Student: The target is the putative catalytic core of a Patescibacteria MazG NTP pyrophosphohydrolase: MKTIQEWQKIISEATNRKFPNNVNKSQMDRVKSIKEQLEDVENSLKVEQGLLKNDDHAHQDPDHRIAALIANIFILAEMRGSKIEKELEKVLSWFQQTKV

The starting antibody Fv, numbered sequentially along each chain, is: VH: QVQLLESGGKLVKPGGSLRLSCAASGFTIKRYNMIWIRQAPGKGLEWISYIDPKFNDGIYADSLMGRFTISRDNAKNSLYLQMNSLRTEDTAVYYCARALNGDHRSFTPYAGLSHWGQGTLVTVSS VL: DIVMTQSPLSLPVTPGEPASISCRSSQSLVSSDGDNLLEWYLQKPGQSPQLLIYLASNRDSGVPDRFSGSGSGTDFTLKISRVEAEDAGVYYCMQGFVGQLTFGGGTKVEIK

Folding the sequences together gives this model.
């Protein structure tokens, strides 16, 4: 079982091997890709629910689109040196706070 | 109706640079793998590059990496190939193509180059 | 690198007779989903290539049913059950496995 930090590193390294120009992309270029993948998640759900016609022969599995979105987020996080697992612990800690 | 129209092919000297364009109509290029293929006179088909919409980035034939750059402009619905350090061996007809977008079971879609442009001729000669 | 080998290089065919073209890859083209990532293209004289077969055996829209693809793993075959004059041209196989696209060397089909 890989940790979130292991996934972040592994995905980013594999992306650099597959796409030789990835090292030249800016963080804002990655944000643009993230926005496009989020749109694809939305559209795949609309197609699944019959709210959007699949006219361009794209039958998109929403889970595959979510995975692509997460991979792009991991690439941005690695570009920033982010400790995503640590940041998620802060979010969880906030959810678990109670009044005295 | 899906259409692809290449342009920009011309005569250039060795060592020069050239940018090819592929104007798409009848579909939105941002949702598809878009591909460049070339064919030298009297020779077979050779893949150059494709752009992956999931990562908005290009993958290249190993022999051409570093000299050629694929890009797209979603607002203009156009694909580009920037070619630098041109050699006589780069003389070819350059085609753009669109892959089938039918991936419902796999993260890595199959190519299925169902639509091709007419090609644009690049000649690299002294 | 995956090497794609086609045979024969040239195939003269009498109209109305069957034709068979072989394509062999240097490694298996089976994806994790069990699909064979192998395609067949025809380039008629003076034209752009056109897709015939994808995923080894599926005909593209508008392709006559006299064209059929078969095979799995490393060995693939394109068959034309009754060759017609308009079938003349160069046939290419292509693999899309591992993110590199590789065409075979081509098979020139000539009508005798």
């Amino acid at each position: 079982m890989k940790t979130i930090q292991e996934w972040q590193k592994i995905i980013s390294e594999a992306t650099n091997r597959k796409f030789p120009n990835n090292v030249n992309k800016s963080q804002m270029d990655r944000v643009k890709s993230i926005k496009e993948q989020l749109e694809d998640v939305e559209n795949s759900l609309k197609v699944e629910q019959g709210l959007l016609k699949n006219d361009d022969h794209a039958h998109q599995d929403p889970d595959h689109r979510i995975a692509a979105l997460i991979a792009n987020i991991f690439i941005l996080a690695e570009m920033r040196g982010s400790k995503i697992e640590k940041e998620l612990e802060k979010v969880l800690s906030w959810f678990q706070q109670t009044k005295v | 109706q899906v259409q692809l129209l290449e342009s920009g092919g011309k005569l250039v000297k060795p060592g020069g640079s050239l940018r090819l364009s592929c104007a798409a109509s009848g579909f939105t290029i941002k949702r598809y793998n878009m591909i460049w293929i070339r064919q030298a006179p009297g020779k077979g088909l050779e893949w150059i590059s494709y752009i992956d919409p999931k990562f908005n980035d290009g993958i290249y034939a190993d022999s051409l990496m570093g000299r050629f750059t694929i890009s797209r402009d979603n607002a203009k619905n156009s694909l580009y190939l920037q070619m630098n350090s041109l050699r006589t061996e780069d003389t070819a007809v350059y085609y753009c193509a669109r892959a089938l977008n039918g991936d419902h079971r796999s993260f890595t879609p199959y190519a299925g180059l169902s639509h091709w442009g007419q090609g644009t001729l690049v000649t690299v000669s002294s | 690198d995956i090497v794609m080998t086609q045979s024969p290089l040239s195939l003269p065919v009498t109209p109305g007779e069957p034709a068979s073209i072989s394509c062999r890859s240097s490694q298996s083209l089976v994806s994790s989903d069990g699909d064979n990532l192998l395609e067949w293209y025809l380039q008629k004289p003076g034209q752009s290539p056109q897709l015939l077969i994808y995923l080894a055996s599926n005909r593209d829209s508008g392709v006559p049913d006299r064209f059929s693809g078969s095979g799995s793993g490393t060995d693939f075959t394109l068959k034309i059950s009754r060759v017609e004059a308009e079938d003349a041209g160069v046939y290419y196989c292509m693999q899309g496995f591992v993110g590199q696209l590789t065409f075979g060397g081509g098979t020139k089909v000539e009508i005798k």

Where do they meet?

Tutor: Every structure and outcome here comes from computation, not laboratory measurement. Heavy-chain CDR-H2 lies against target Phe19, Gln37 and the helix carrying Ala68 and Ile75. CDR-H1 reaches target Glu39 and Asp56, CDR-H3 lies near target His64, and light-chain Val98 meets target Lys18.

Student: What about heavy-chain lysine 54 to tyrosine?

Tutor: Lys54 makes backbone hydrogen bonds to target Gln37 and Asn72 and rests on Ala68. The mutant is predicted to bind far more weakly, with no reliable placement. The ring may fit poorly here.

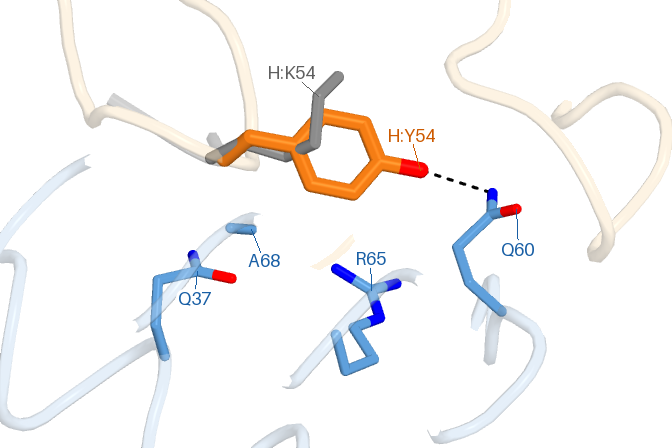
Heavy-chain lysine 54 (gray) to tyrosine (orange), with target Gln37, Arg65 and Ala68 in blue. The close-ups each come from a single predicted structure, whose polar contacts are dashed; the text follows the consensus of the predictions, so the two can differ.

Student: Heavy-chain glycine 58 to glutamine?

Tutor: Gly58 only grazes target Lys18, Phe19 and Pro20. Predicted binding is much weaker and the pose uncertain. Perhaps this loop, as it stands, accommodates a side chain badly.

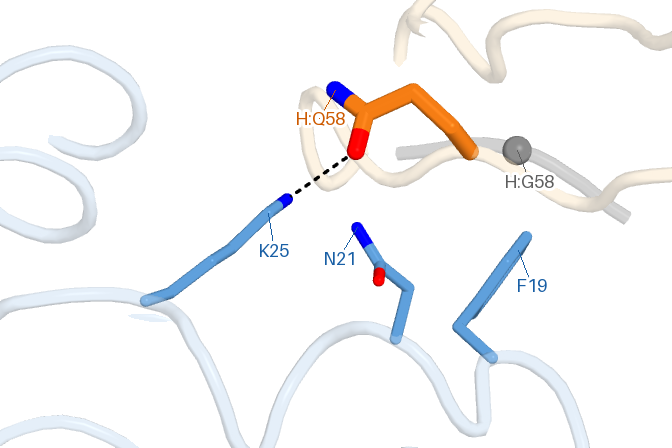
Heavy-chain glycine 58 to glutamine, with target Phe19, Asn21 and Lys25.

Student: Heavy-chain proline 53 to glutamate, phenylalanine 55 to leucine, asparagine 101 to leucine and serine 106 to threonine?

Tutor: Phe55 nestles among target Phe19, Ala71, Asn72 and Ile75; the others meet target Gln37, Ala58 and His64, respectively. This mutant is predicted to bind more weakly. Its contacts are unresolved, and no single replacement can be blamed.

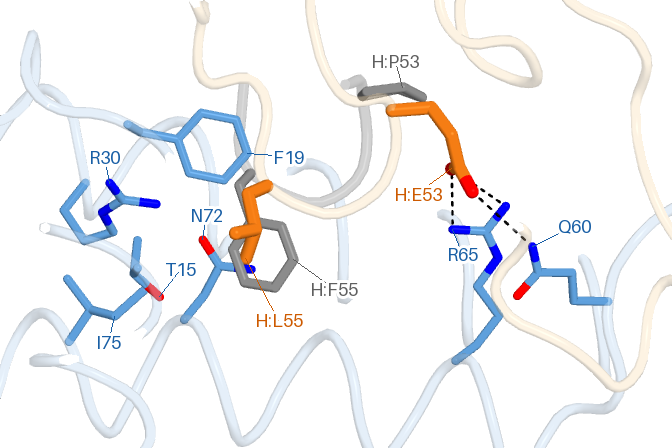
Heavy-chain phenylalanine 55 to leucine and proline 53 to glutamate, with target Phe19, Arg65 and Ile75.

Student: Heavy-chain glycine 58 to alanine?

Tutor: The glycine beside target Phe19 gains just a methyl group. Modelled binding is far weaker, without a dependable pose. With these neighbors, the loop may need glycine's flexibility.

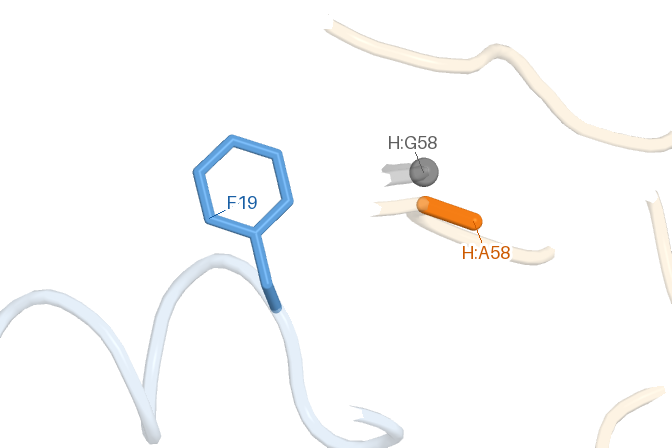
Heavy-chain glycine 58 to alanine, with target Phe19.

Student: Heavy-chain arginine 31 to histidine, lysine 54 to leucine, phenylalanine 55 to glutamate and glycine 102 to leucine?

Tutor: Arg31 brushes target Asp56 and Gln60, Lys54 and Phe55 both reach target Asn72, and Gly102 has no lasting partner. Much weaker binding is predicted, with no clear placement. A charge in Phe55's largely nonpolar site is one possible cause.

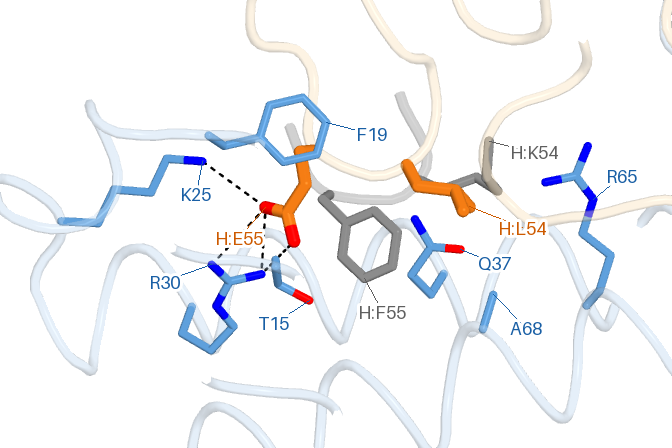
Heavy-chain phenylalanine 55 to glutamate and lysine 54 to leucine, with target Phe19, Gln37 and Ala68.

Student: Heavy-chain phenylalanine 55 to histidine?

Tutor: The old ring lies against target Phe19 and Ile75. The mutant is expected to bind far more weakly and cannot be placed confidently. Histidine is probably too polar or too small.

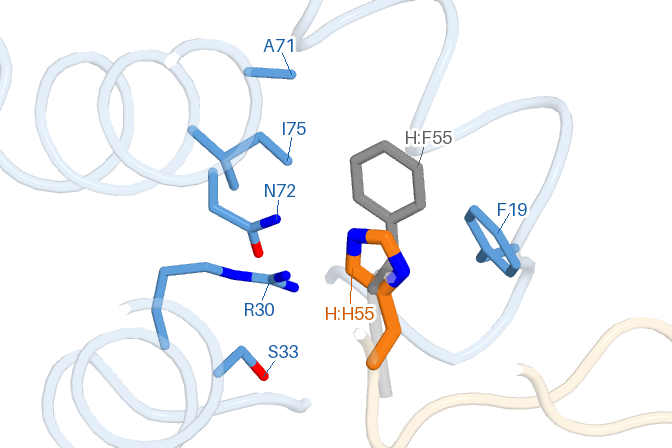
Heavy-chain phenylalanine 55 to histidine, overlaid on the earlier pose with target Phe19, Ala71 and Ile75.

Student: Heavy-chain arginine 31 to lysine, aspartate 57 to glutamine, asparagine 101 to aspartate and serine 106 to arginine?

Tutor: Asp57 touches target Phe19 and Lys25 and hydrogen-bonds to the target's Asn22 backbone; the others lie by target Asp56, Ala58 and His64. Predicted binding weakens greatly. Without a trustworthy pose, the cause stays open.

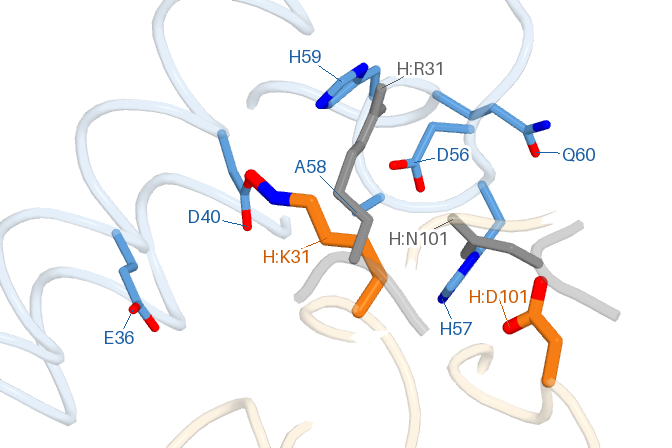
Heavy-chain arginine 31 to lysine and asparagine 101 to aspartate, with target Asp40, Asp56 and Ala58.

Student: Heavy-chain aspartate 52 to asparagine?

Tutor: Asp52 leans on target Phe19. This mutant is predicted to bind much more weakly, its pose unsettled. That contact doesn't explain it; the charge might help shape the loop.

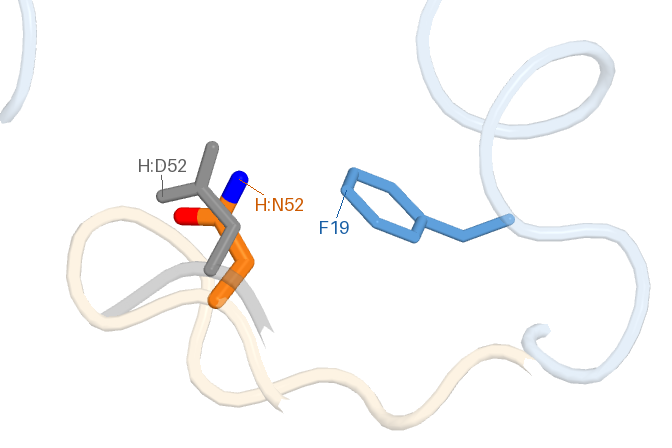
Heavy-chain aspartate 52 to asparagine, with target Phe19.

Student: Heavy-chain arginine 105 to glutamine?

Tutor: Arg105 skims target His64. Predicted binding is essentially unchanged, so the start remains the running best. Glutamine skims the same histidine, suggesting the charge matters little.

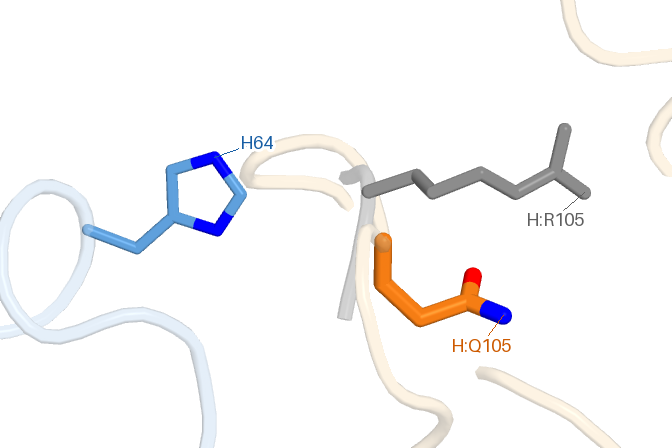
Heavy-chain arginine 105 to glutamine, with target His64.

Student: Heavy-chain arginine 31 to histidine, aspartate 57 to glycine, glycine 58 to alanine and phenylalanine 107 to tryptophan?

Tutor: Arg31 grazes target Asp56, Asp57 and Gly58 adjoin target Phe19, and Phe107 covers target Ala67 and Ala68. The mutant is predicted to bind more tightly and becomes the running best. His31 now rests on target Ala58, and the larger Trp107 on target His64 and Ala68. Heavy-chain Asn56 gains hydrogen bonds to target Ser33 and Glu36, though some packing against target Lys18 and Pro20 goes. The new glycine may supply the flexibility that makes alanine tolerable next door, but no replacement earns the credit alone.

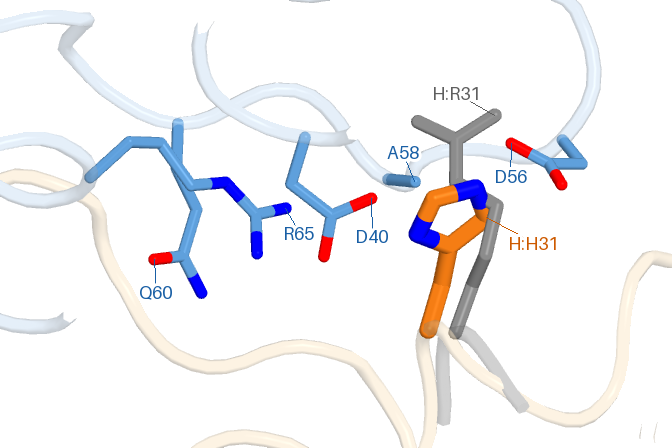
Heavy-chain arginine 31 to histidine, with target Asp40, Asp56 and Ala58.

Student: From there, heavy-chain threonine 28 to serine, tyrosine 32 to phenylalanine, tyrosine 50 to arginine and isoleucine 59 to threonine?

Tutor: Tyr32 hydrogen-bonds to the backbone of target Asp56, which Thr28 brushes; Tyr50 grazes target Lys18, and Ile59 touches target Phe19. Weaker binding is predicted. Phe32 shifts to target Ala58, Thr59 keeps its partner, and Ser28 and Arg50 hold none. Losing Tyr32's hydroxyl may contribute, as may heavy-chain Asn56's lost bond to target Glu36.

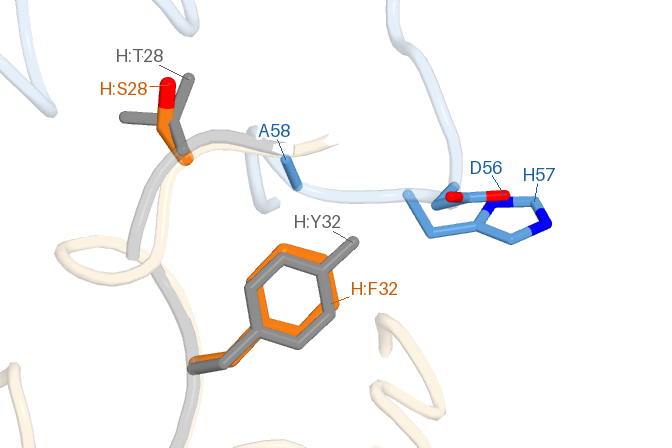
Heavy-chain tyrosine 32 to phenylalanine and threonine 28 to serine, with target Asp56, His57 and Ala58.

Student: Heavy-chain lysine 30 to arginine?

Tutor: Lys30 forms a salt bridge with target Glu39. Predicted to bind far more tightly, this mutant becomes the running best. Arginine bridges both target Glu39 and Asp40 and lies along Glu36. Its broad guanidinium group probably spans this acidic patch better than lysine's amine.

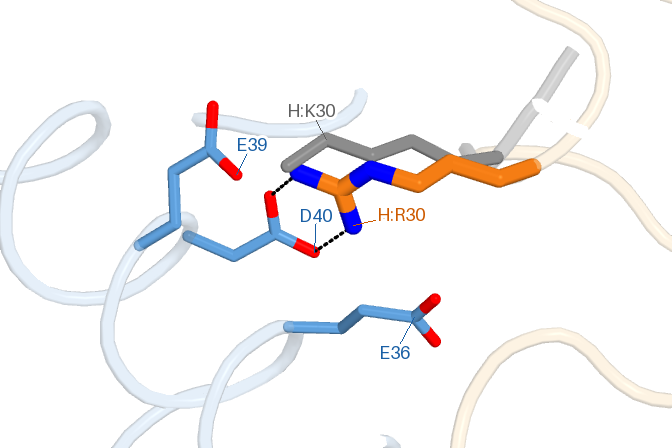
Heavy-chain lysine 30 to arginine, with target Glu36, Glu39 and Asp40.

Student: Heavy-chain phenylalanine 55 to leucine, alone?

Tutor: Phe55 still touches target Phe19, Ala71, Asn72 and Ile75. Computed binding is much weaker. Leucine meets target Thr15 and Phe19 but loses the rest of that group, suggesting hydrophobicity without the ring's reach is insufficient.

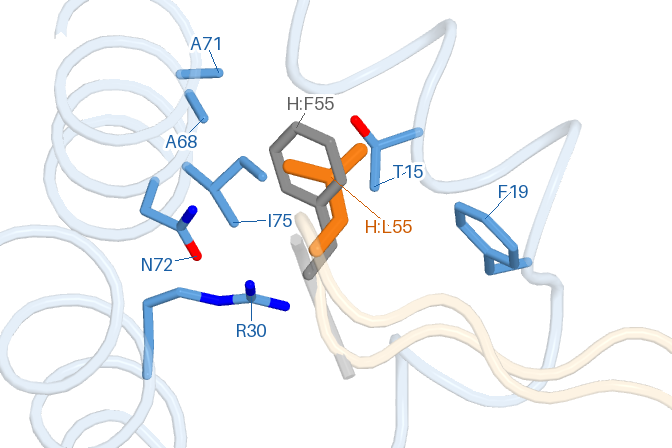
Heavy-chain phenylalanine 55 to leucine, with target Thr15, Phe19 and Ile75.

Student: Heavy-chain tyrosine 32 to arginine, proline 53 to leucine, alanine 58 to proline and histidine 104 to lysine?

Tutor: The first three lie by target Asp56, Gln37 and Asn21; His104 rests on target His57 and Ala58, hydrogen-bonding to their backbones. The mutant is predicted to bind far more weakly. Arg32 gains a salt bridge to target Asp56, but Lys104 merely brushes target His64. Losing the histidine's contacts or distorting CDR-H2 could outweigh that gain.

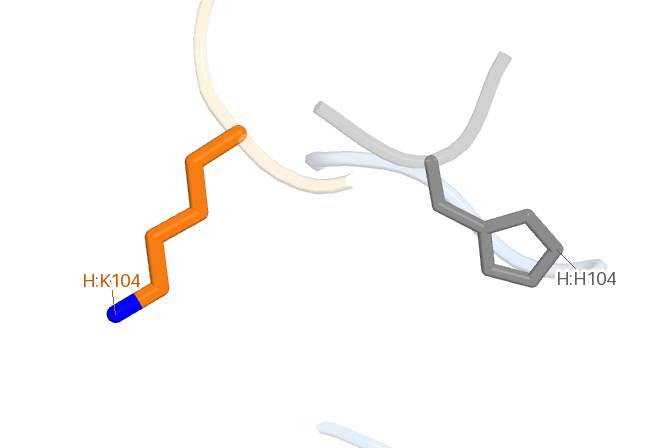
Heavy-chain histidine 104 to lysine, with the old binder overlaid on the new pose.

Student: Heavy-chain asparagine 56 to lysine?

Tutor: Asn56 hydrogen-bonds to target Ser33 and Glu36 and, through its backbone, target Lys25. Far weaker binding is predicted, with no reliable pose. A long, positive side chain may lose those bonds and repel nearby target lysines.

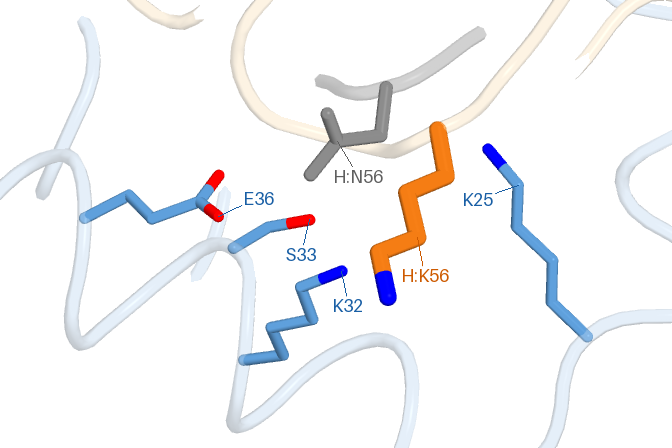
Heavy-chain asparagine 56 to lysine, overlaid on the earlier pose with target Lys25, Lys32, Ser33 and Glu36.

Student: Which design is best overall?

Tutor: The one carrying heavy-chain Arg30, His31, Gly57, Ala58 and Trp107: VH: QVQLLESGGKLVKPGGSLRLSCAASGFTIRHYNMIWIRQAPGKGLEWISYIDPKFNGAIYADSLMGRFTISRDNAKNSLYLQMNSLRTEDTAVYYCARALNGDHRSWTPYAGLSHWGQGTLVTVSS VL: DIVMTQSPLSLPVTPGEPASISCRSSQSLVSSDGDNLLEWYLQKPGQSPQLLIYLASNRDSGVPDRFSGSGSGTDFTLKISRVEAEDAGVYYCMQGFVGQLTFGGGTKVEIK

It is predicted to bind far more tightly than the start, with moderate confidence in its interface.

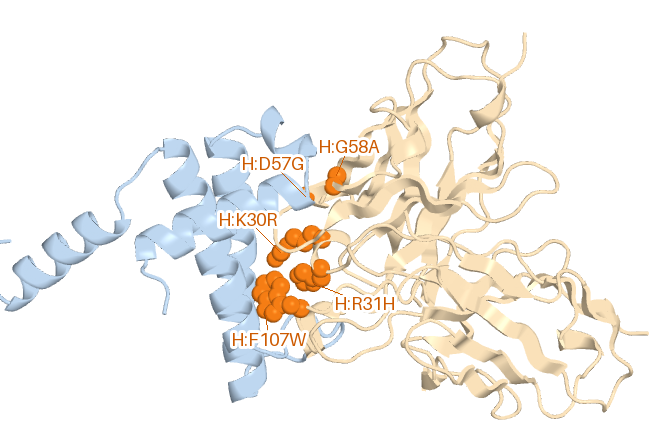
The final complex, target pale blue and binder pale orange, with changed side chains as orange spheres.

Student: What does this target want?

Tutor: The predictions favor heavy-chain arginine at 30 against target Glu39 and Asp40, phenylalanine at 55 between target Phe19 and Ile75, and asparagine at 56 for hydrogen bonds to target Ser33 and Glu36, with heavy-chain Asp52 and Lys54 retained. Heavy-chain His31, Tyr32, His104 and Trp107 lay rings along the target from Asp56 to Ala68, though their support comes only from combined replacements. In the heavy chain, the predictions discourage smaller or polar residues at 55, tyrosine at 54, lysine at 56, and replacing Gly58 on its own.